# Mutating a minibinder against nitrogen regulatory protein

The target was nitrogen regulatory protein: MTDTSLTIENILAPELTLCRVPASSKKRVMETIAEQIQQHDALLSDTQIFTNLVARERLGSTGIGQGIAIPHCRLEGLDHVVGVLLTLEEGVAFDAIDNQPVDLVFTLIVPKEATSEHLELLSQLAEKFNERAFCDQLRQCTDAGSLYRRMTAETS

The starting binder was: QEEEEEEEEAKSLIRFIVEFVEDMNGGEAGWSEWTREFLEELYERFERRGNFRFARVVERILRR

The two are predicted to dock like this:
Amino acid sequence: MTDTSLTIENILAPELTLCRVPASSKKRVMETIAEQIQQHDALLSDTQIFTNLVARERLGSTGIGQGIAIPHCRLEGLDHVVGVLLTLEEGVAFDAIDNQPVDLVFTLIVPKEATSEHLELLSQLAEKFNERAFCDQLRQCTDAGSLYRRMTAETS
Amino acid sequence: QEEEEEEEEAKSLIRFIVEFVEDMNGGEAGWSEWTREFLEELYERFERRGNFRFARVVERILRR
């Protein structure tokens, strides 16, 4: 096993952090995510990313409750995990498990092969999103720079 | 109230992690053994970091 632990700082870039996005539907949110990833890495196809996100979402909503969704999918040709963080200007219906609108979205696009290297990343996400005060701090950010810094702040 | 909401949120986040791992494996042979090994590793990570609410949730799943 390769001992390469992934962290949120490793998979998220300032250009993949969007604040107070005015998207008003789940579809538009996913389109925005795919478009932003392609703008950041022109070798990746926004059409394929969008298609894969929708296909996964059709299997069951990735809205986990409390205004949070974690859309995800595999992407052929990807050799690293890509994260996208966004907050929405207004909550969007996401068919979340608690039927509440979603305004905080963290997307994970992963390589085709399954590996255990994702455990640290997933545990970090779970711990951060379980803290209501932290989620509210993310929601209170009014610009992408502040949002990015808050999400990637180290505990040192 | 707030503590109950935090526990329910922790359960939802753990379910997300389990579903994510299952999506990554595509439901192939050895699925349930791999899932158990994954959950055991996840349990140890939460325990090591002192996140006992999450560790407790994972432990309950492992005992099923």
């Amino acid at each position: 096993m390769t001992d390469t632990s992934l962290t949120i700082e490793n998979i998220l870039a300032p250009e993949l952090t969007l604040c107070r996005v005015p998207a008003s539907s789940k579809k538009r949110v996913m389109e925005t995510i795919a478009e932003q990833i392609q703008q950041h890495d022109a070798l990746l196809s926004d059409t394929q990313i969008f298609t894969n996100l929708v296909a996964r979402e059709r299997l069951g909503s990735t809205g986990i409750g409390q205004g949070i969704a974690i859309p995800h999918c595999r992407l052929e040709g990807l050799d690293h995990v890509v994260g996208v963080l966004l907050t929405l200007e207004e909550g969007v219906a996401f068919d979340a498990i608690d039927n509440q609108p979603v305004d905080l979205v963290f997307t994970l696009i992963v390589p085709k092969e399954a590996t255990s290297e994702h455990l640290e990343l997933l545990s970090q996400l779970a711990e951060k999103f379980n803290e209501r005060a932290f989620c509210d701090q993310l929601r209170q950010c009014t610009d992408a720079g502040s949002l990015y810094r808050r999400m990637t702040a180290e505990t040192s | 109230q707030e503590e109950e909401e935090e526990e329910e949120e922790a359960k939802s986040l753990i379910r997300f992690i389990v579903e994510f791992v299952e999506d990554m494996n595509g439901g192939e042979a050895g699925w349930s053994e791999w899932t158990r090994e994954f959950l055991e590793e996840l349990y140890e990570r939460f325990e090591r970091r002192g996140n006992f609410r999450f560790a407790r949730v994972v432990e309950r799943i492992l005992r099923r």

All structures were generated by computation and all outcomes predicted from them; nothing was measured.

1. With R45W, in the binder's second helix, the modelled interface deteriorated. The arginine had rested against target L119 and formed a salt bridge with E120, a pairing tryptophan cannot make. The mutant could not be placed reliably, so the lost charge was only a plausible cause. The starting design remained the incumbent, the best so far.

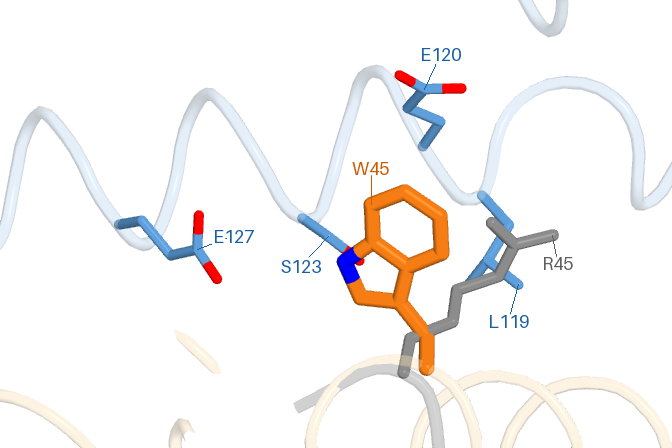
R45W near target L119, E120, S123 and E127, with the old side chain gray, the new one orange and target residues blue. Only one of the repeated predictions is pictured each time, with dashes for its possible hydrogen bonds; the description keeps to bonds found in a majority of the models.

2. F46M, also in helix 2, made the modelled interaction weaker. The phenylalanine had lain against target S123 and E127. Flexible methionine may have replaced that flat ring poorly, but no dependable structure emerged to show it.

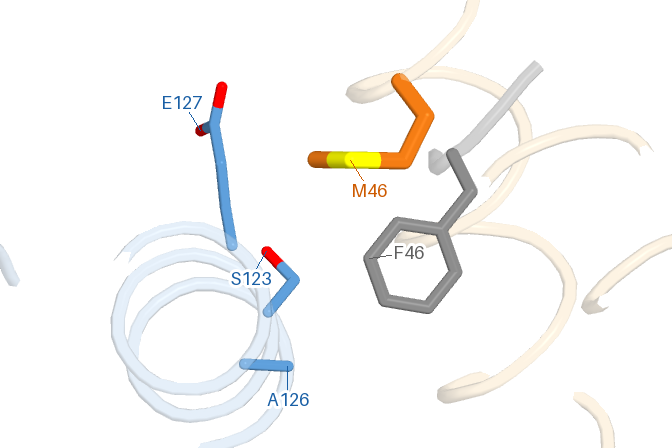
F46M beside target S123, A126 and E127.

3. F16Y and L54 in place of phenylalanine (F54L) together greatly improved the modelled interface. In helix 1, Y16 kept the ring's contacts with target I64, I70 and H72 and added hydrogen bonds to H72 and the I70 backbone. In helix 3, L54 touched target A126, E127 and N130, as F54 had. A hydroxyl finding polar partners was an attractive explanation, although neither mutation was tested alone. This mutant became the incumbent.

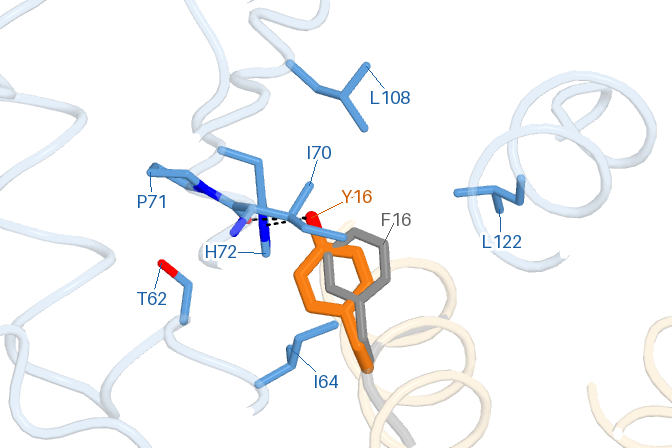
F16Y among target T62, I64, I70, H72 and L122.

4. The predicted effect of E9L, in helix 1, was positive. Glutamate had touched target Q66 and paired with R132. Leucine gave up that salt bridge but reached target I64, I68 and N130 as well, while binder E5 took over the pairing with R132. Covering the two isoleucines with a nonpolar side chain probably helped. The mutation was carried forward.

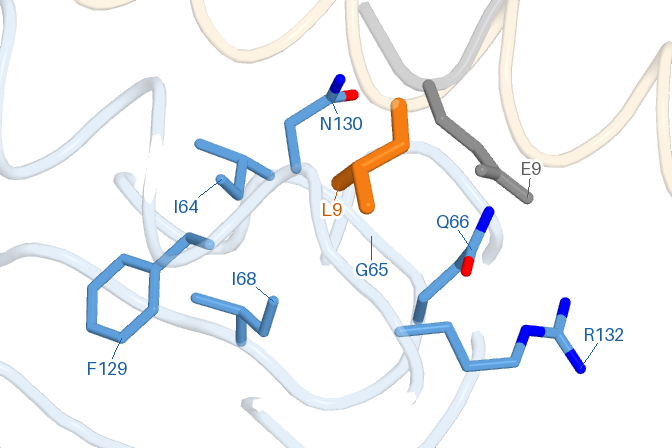
E9L with target I64, Q66, I68, N130 and R132.

5. E6A, K11R and N51K together were expected to enhance affinity. In helix 1, A6 gained a backbone hydrogen bond to target N130, while position 11 still had no lasting partner. In the binder's loop, K51 stayed against target E127 but lost the asparagine's hydrogen bond. Binder R53 also gained a hydrogen bond to target N130. The benefit could not be assigned to one mutation, and all three entered the incumbent.

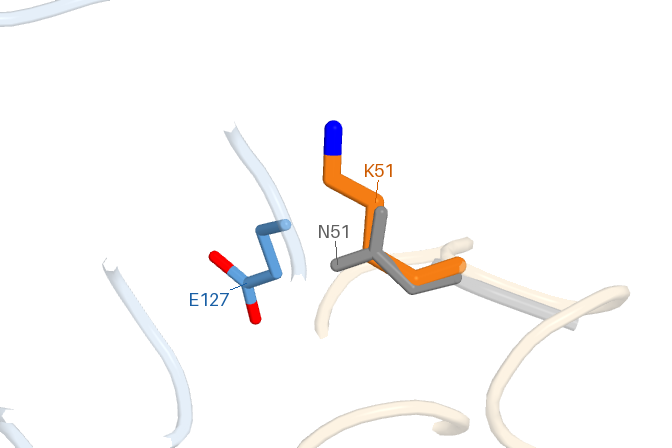
N51K next to target E127.

6. Combining L9M, A10R and L13D in helix 1 made the modelled interaction far weaker. No trustworthy placement was found for this mutant. Binder L13 had nestled among target I64, A126, F129 and N130, and burying a charged aspartate in such largely nonpolar surroundings was probably costly. The bulky arginine at position 10 may also have contributed.

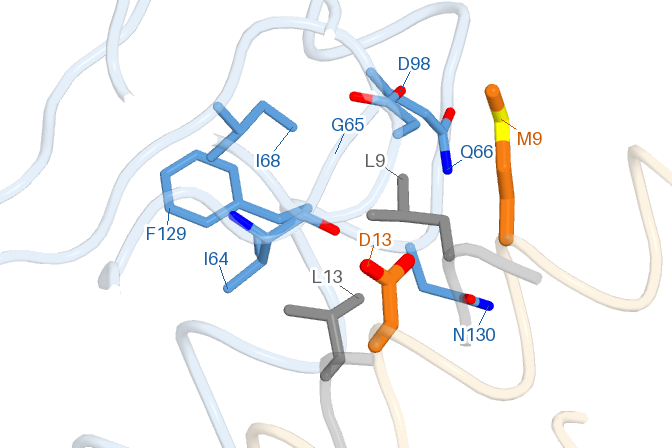
L9M and L13D near target I64, Q66, I68, F129 and N130.

7. E5R, early in helix 1, left the modelled interface about as good as before. The backbone hydrogen bond to target Q66 survived, while the salt bridge with target R132 gave way to two neighbouring positive charges. That bridge apparently mattered little. The incumbent was retained.

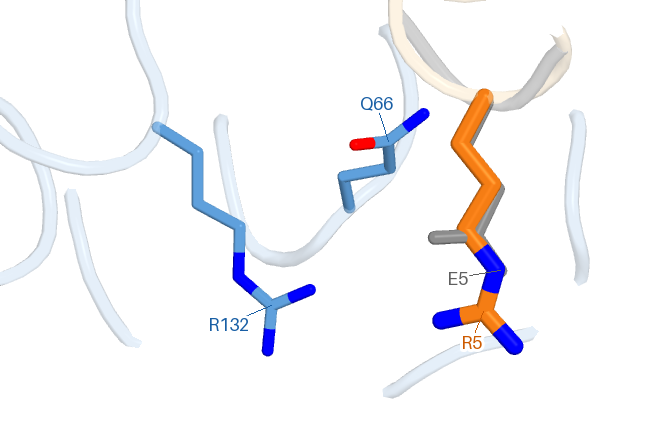
E5R beside target Q66 and R132.

8. The mutant carrying E5R, F38Q and R53H was expected to have reduced affinity. In helix 2, Q38 touched target S116 instead of covering L119, and in helix 3, H53 lost the hydrogen bond to target N130. Since E5R alone had been neutral, the other two mutations were the likelier causes.

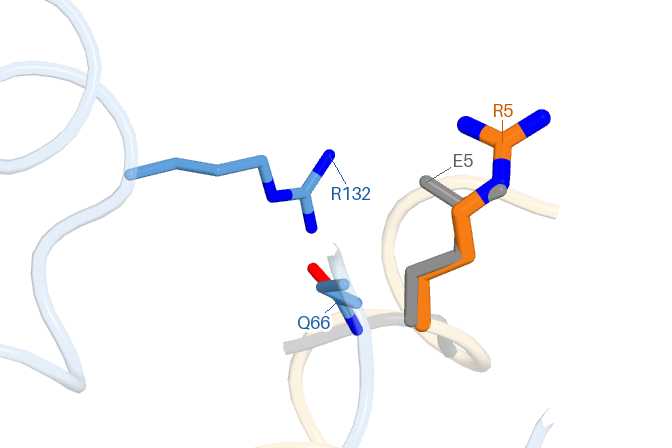
E5R with target Q66 and R132.

9. E19T, in helix 1, had essentially no predicted effect. The short, uncharged threonine lost the salt bridge to target R56 and only grazed that residue. Binder D23 also paired with R56, which may have made the glutamate dispensable. The mutation was not kept.

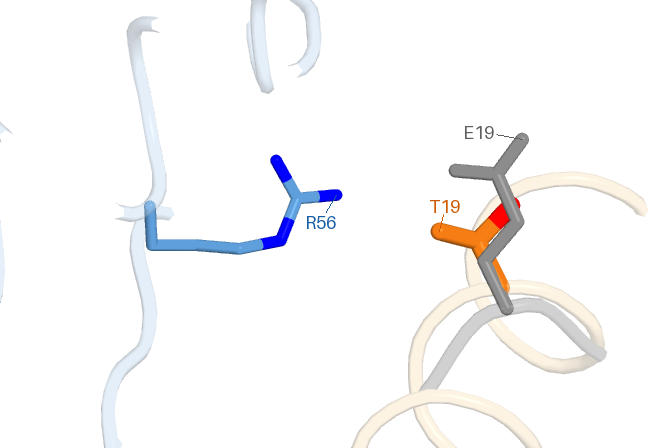
E19T next to target R56.

10. With L9M, R45I and R53H, the modelled interface deteriorated sharply. M9 kept target Q66 but lost I64 and I68, and H53 made no hydrogen bond to target N130. I45 still touched target L119, but the salt bridges from binder positions 45 and 49 to target E120 disappeared. A new one from binder R48 apparently could not offset these combined losses.

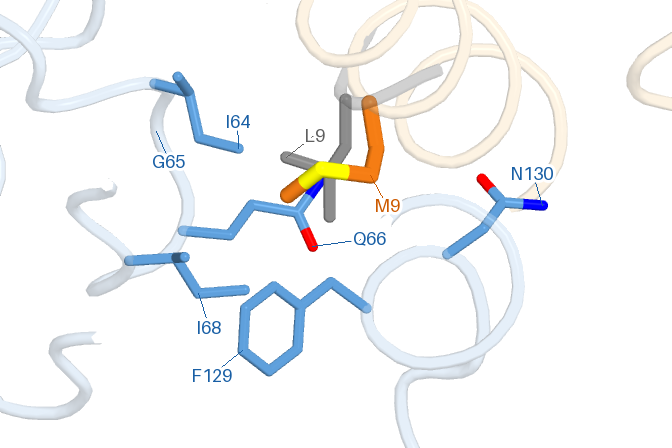
L9M near target I64, Q66, I68 and N130.

11. The predicted effect of L9W, S12V and E41M was negative. W9 spread across the target loop from I64 to I68 and hydrogen-bonded to the F129 backbone, while M41, in helix 2, settled against target L119. However, V12 lacked the hydroxyl with which serine could bond to the target's I64 backbone, and binder L13 lost touch with I64. The large tryptophan may have gained its contacts at its neighbours' expense.

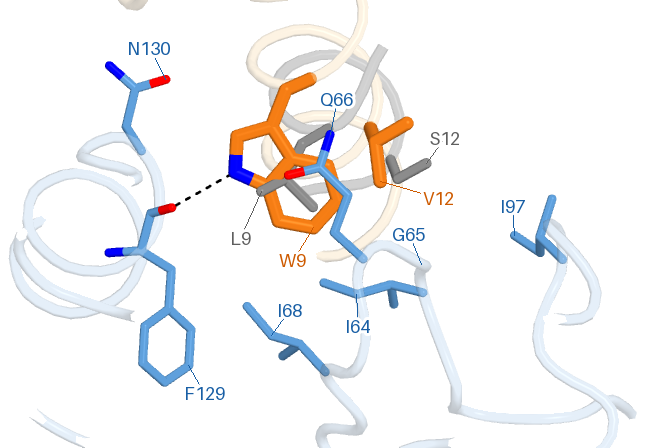
L9W and S12V among target I64, G65, Q66, I68, F129 and N130.

12. L9K, L13I and Y16E were expected to reduce affinity greatly. K9 exchanged contacts with target I64 and I68 for hydrogen bonds to Q66 and the F129 backbone, while I13 kept the leucine's partners. E16 paired with target R56 and still bonded to H72, but lost I64 and I70. The new polar contacts seemed poor compensation for the lost nonpolar packing.

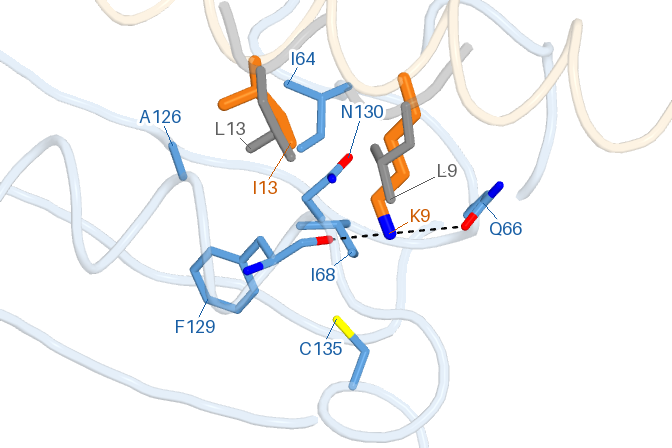
L9K and L13I near target I64, Q66, I68, A126, F129 and N130.

13. After E5H, the modelled interaction was about as strong as the incumbent's. Histidine kept the backbone hydrogen bond to target Q66 without pairing with R132. Like E5R, this suggested that position 5 did not need a negative charge. The incumbent kept its glutamate.

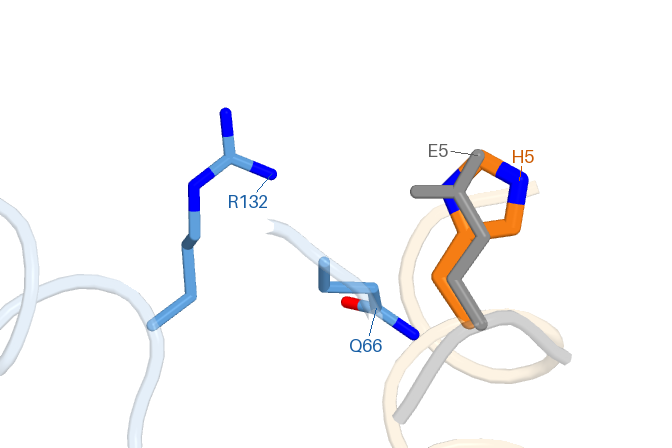
E5H beside target Q66 and R132.

14. Pairing L13V with F20M made the modelled interaction much weaker. The shorter V13 reached only target A126, losing I64, F129 and N130. Further along helix 1, M20 retained target H72, L108 and L122 but lost V110 and H118. Both mutations probably left hydrophobic sites underfilled, though their effects could not be separated.

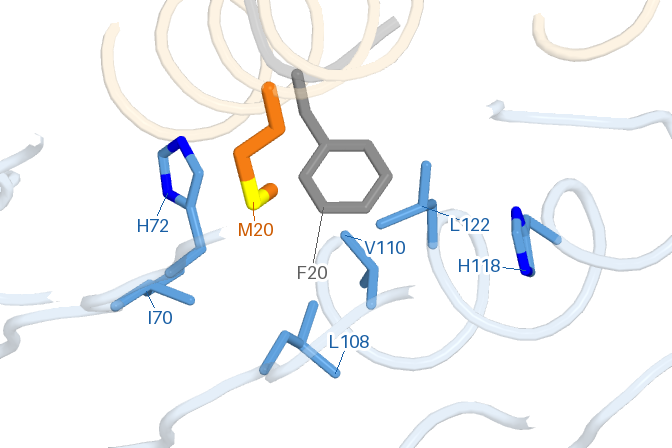
F20M among target H72, L108, V110, H118 and L122.

15. The predicted effect of W34R in helix 2 and V57A in helix 3 was roughly neutral. Neither original residue had consistently touched the target, which probably explained the tolerance. R34 merely brushed target E117, and A57 had no lasting partner. Although binder R53 gained a salt bridge with target E131, the incumbent stood.

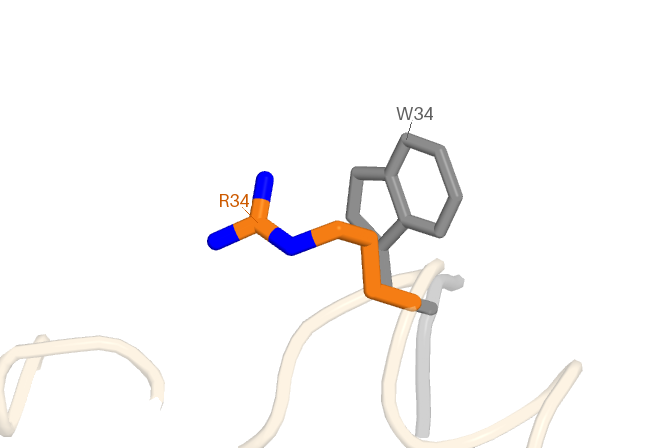
W34R, with no target residue near enough to be drawn.

16. The modelled interface deteriorated with L9M, I17L and F38Y. M9 lost target I68, while L17 touched target L122 as isoleucine had. Y38 left target L119 and hydrogen-bonded to the T115 backbone instead. As with F38Q, a polar group at position 38 coincided with lost packing on L119, but neither mutation was examined alone.

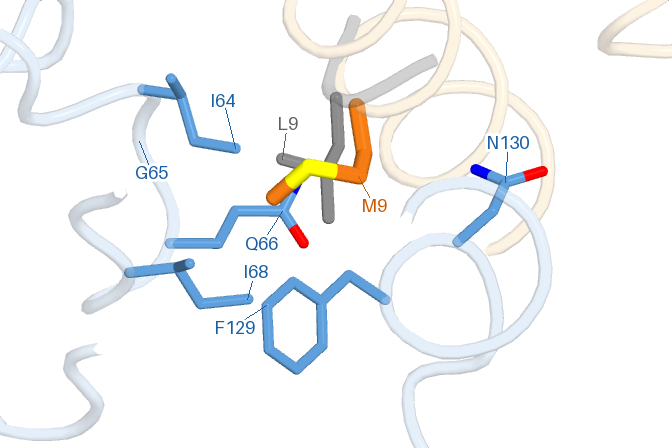
L9M with target I64, Q66, I68 and F129.

17. L9Q, A10T and L13V made the modelled interaction weaker. Q9 lost target I64 and I68, and V13 again reached only target A126. T10 gained a hydrogen bond to target N130, but binder A6 and R53 lost theirs. Thinner hydrophobic packing along helix 1 was again a reasonable explanation.

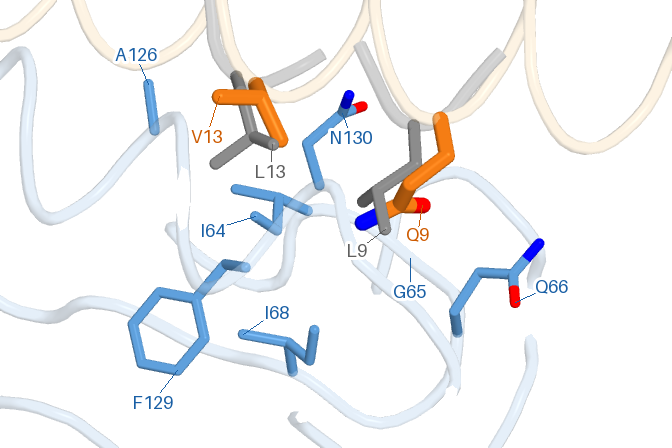
L9Q and L13V near target I64, Q66, I68, A126, F129 and N130.

18. L9M alone left predicted affinity essentially unchanged. Methionine, still nonpolar, stayed against target I64 and Q66 while losing I68. This suggested that the earlier mutants containing L9M had suffered mainly from their other mutations, or from the combinations. Leucine was retained.

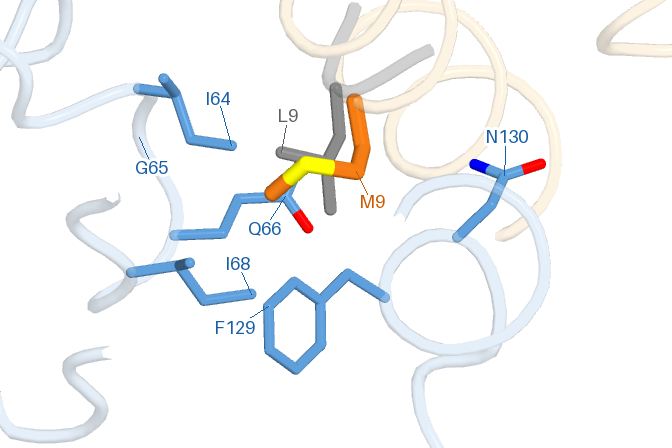
L9M beside target I64, G65, Q66 and I68.

19. Y16A, F20Y and R53P had a strongly negative predicted effect. A16 scarcely reached target I64 and lost the tyrosine's hydrogen bonds to I70 and H72. Y20 kept most of the phenylalanine's contacts and hydrogen-bonded to target H118. P53 lost the bond to target N130, and proline may also have strained helix 3. Removing the Y16 ring was a likely cause, though not an isolated one.

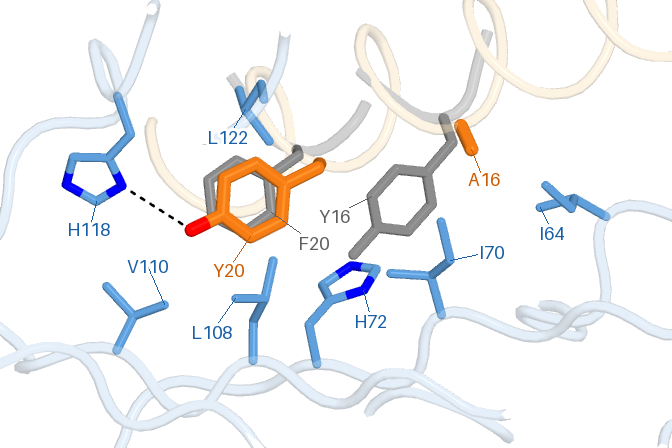
F20Y and Y16A among target I64, I70, H72, L108, V110, H118 and L122.

The best design overall was the fifth mutant, carrying E6A, E9L, K11R, F16Y, N51K and F54L. Its interface was modelled with confidence and was much improved over the start. Its sequence was: QEEEEAEELARSLIRYIVEFVEDMNGGEAGWSEWTREFLEELYERFERRGKFRLARVVERILRR

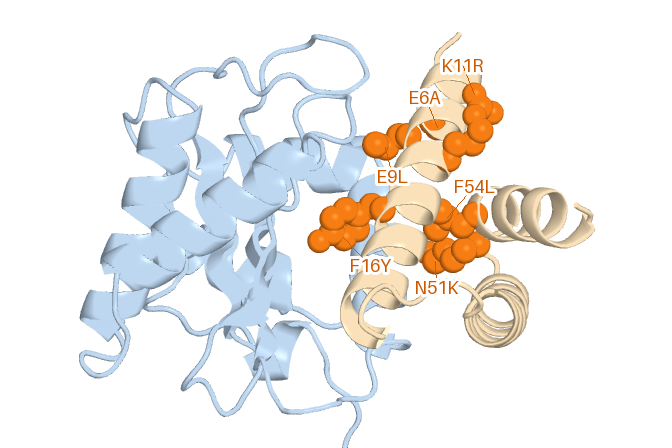
The final complex, with the target pale blue, the binder pale orange and side chains that differ from the start as orange spheres.

For this target, the predictions favored a first helix with a well-fitted hydrophobic face. That meant leucine or methionine at binder position 9 against target I64 and Q66, leucine at 13 between target I64 and F129, and phenylalanine at 20 over target L108, V110 and L122. At position 16 they favored tyrosine, which combined packing with hydrogen bonds to target I70 and H72. Binder S12 and D23 added polar contacts alongside.

On the second helix, the predictions favored binder R45 paired with target E120, binder F46 against target S123 and E127, and probably binder F38 on target L119. The salt bridges from binder positions 5 and 19 appeared individually dispensable. Although much of the evidence came from combined mutations, the predictions argued against shrinking or charging the hydrophobic anchors, removing the positive charge at position 45, or trading close nonpolar packing for extra polar contacts.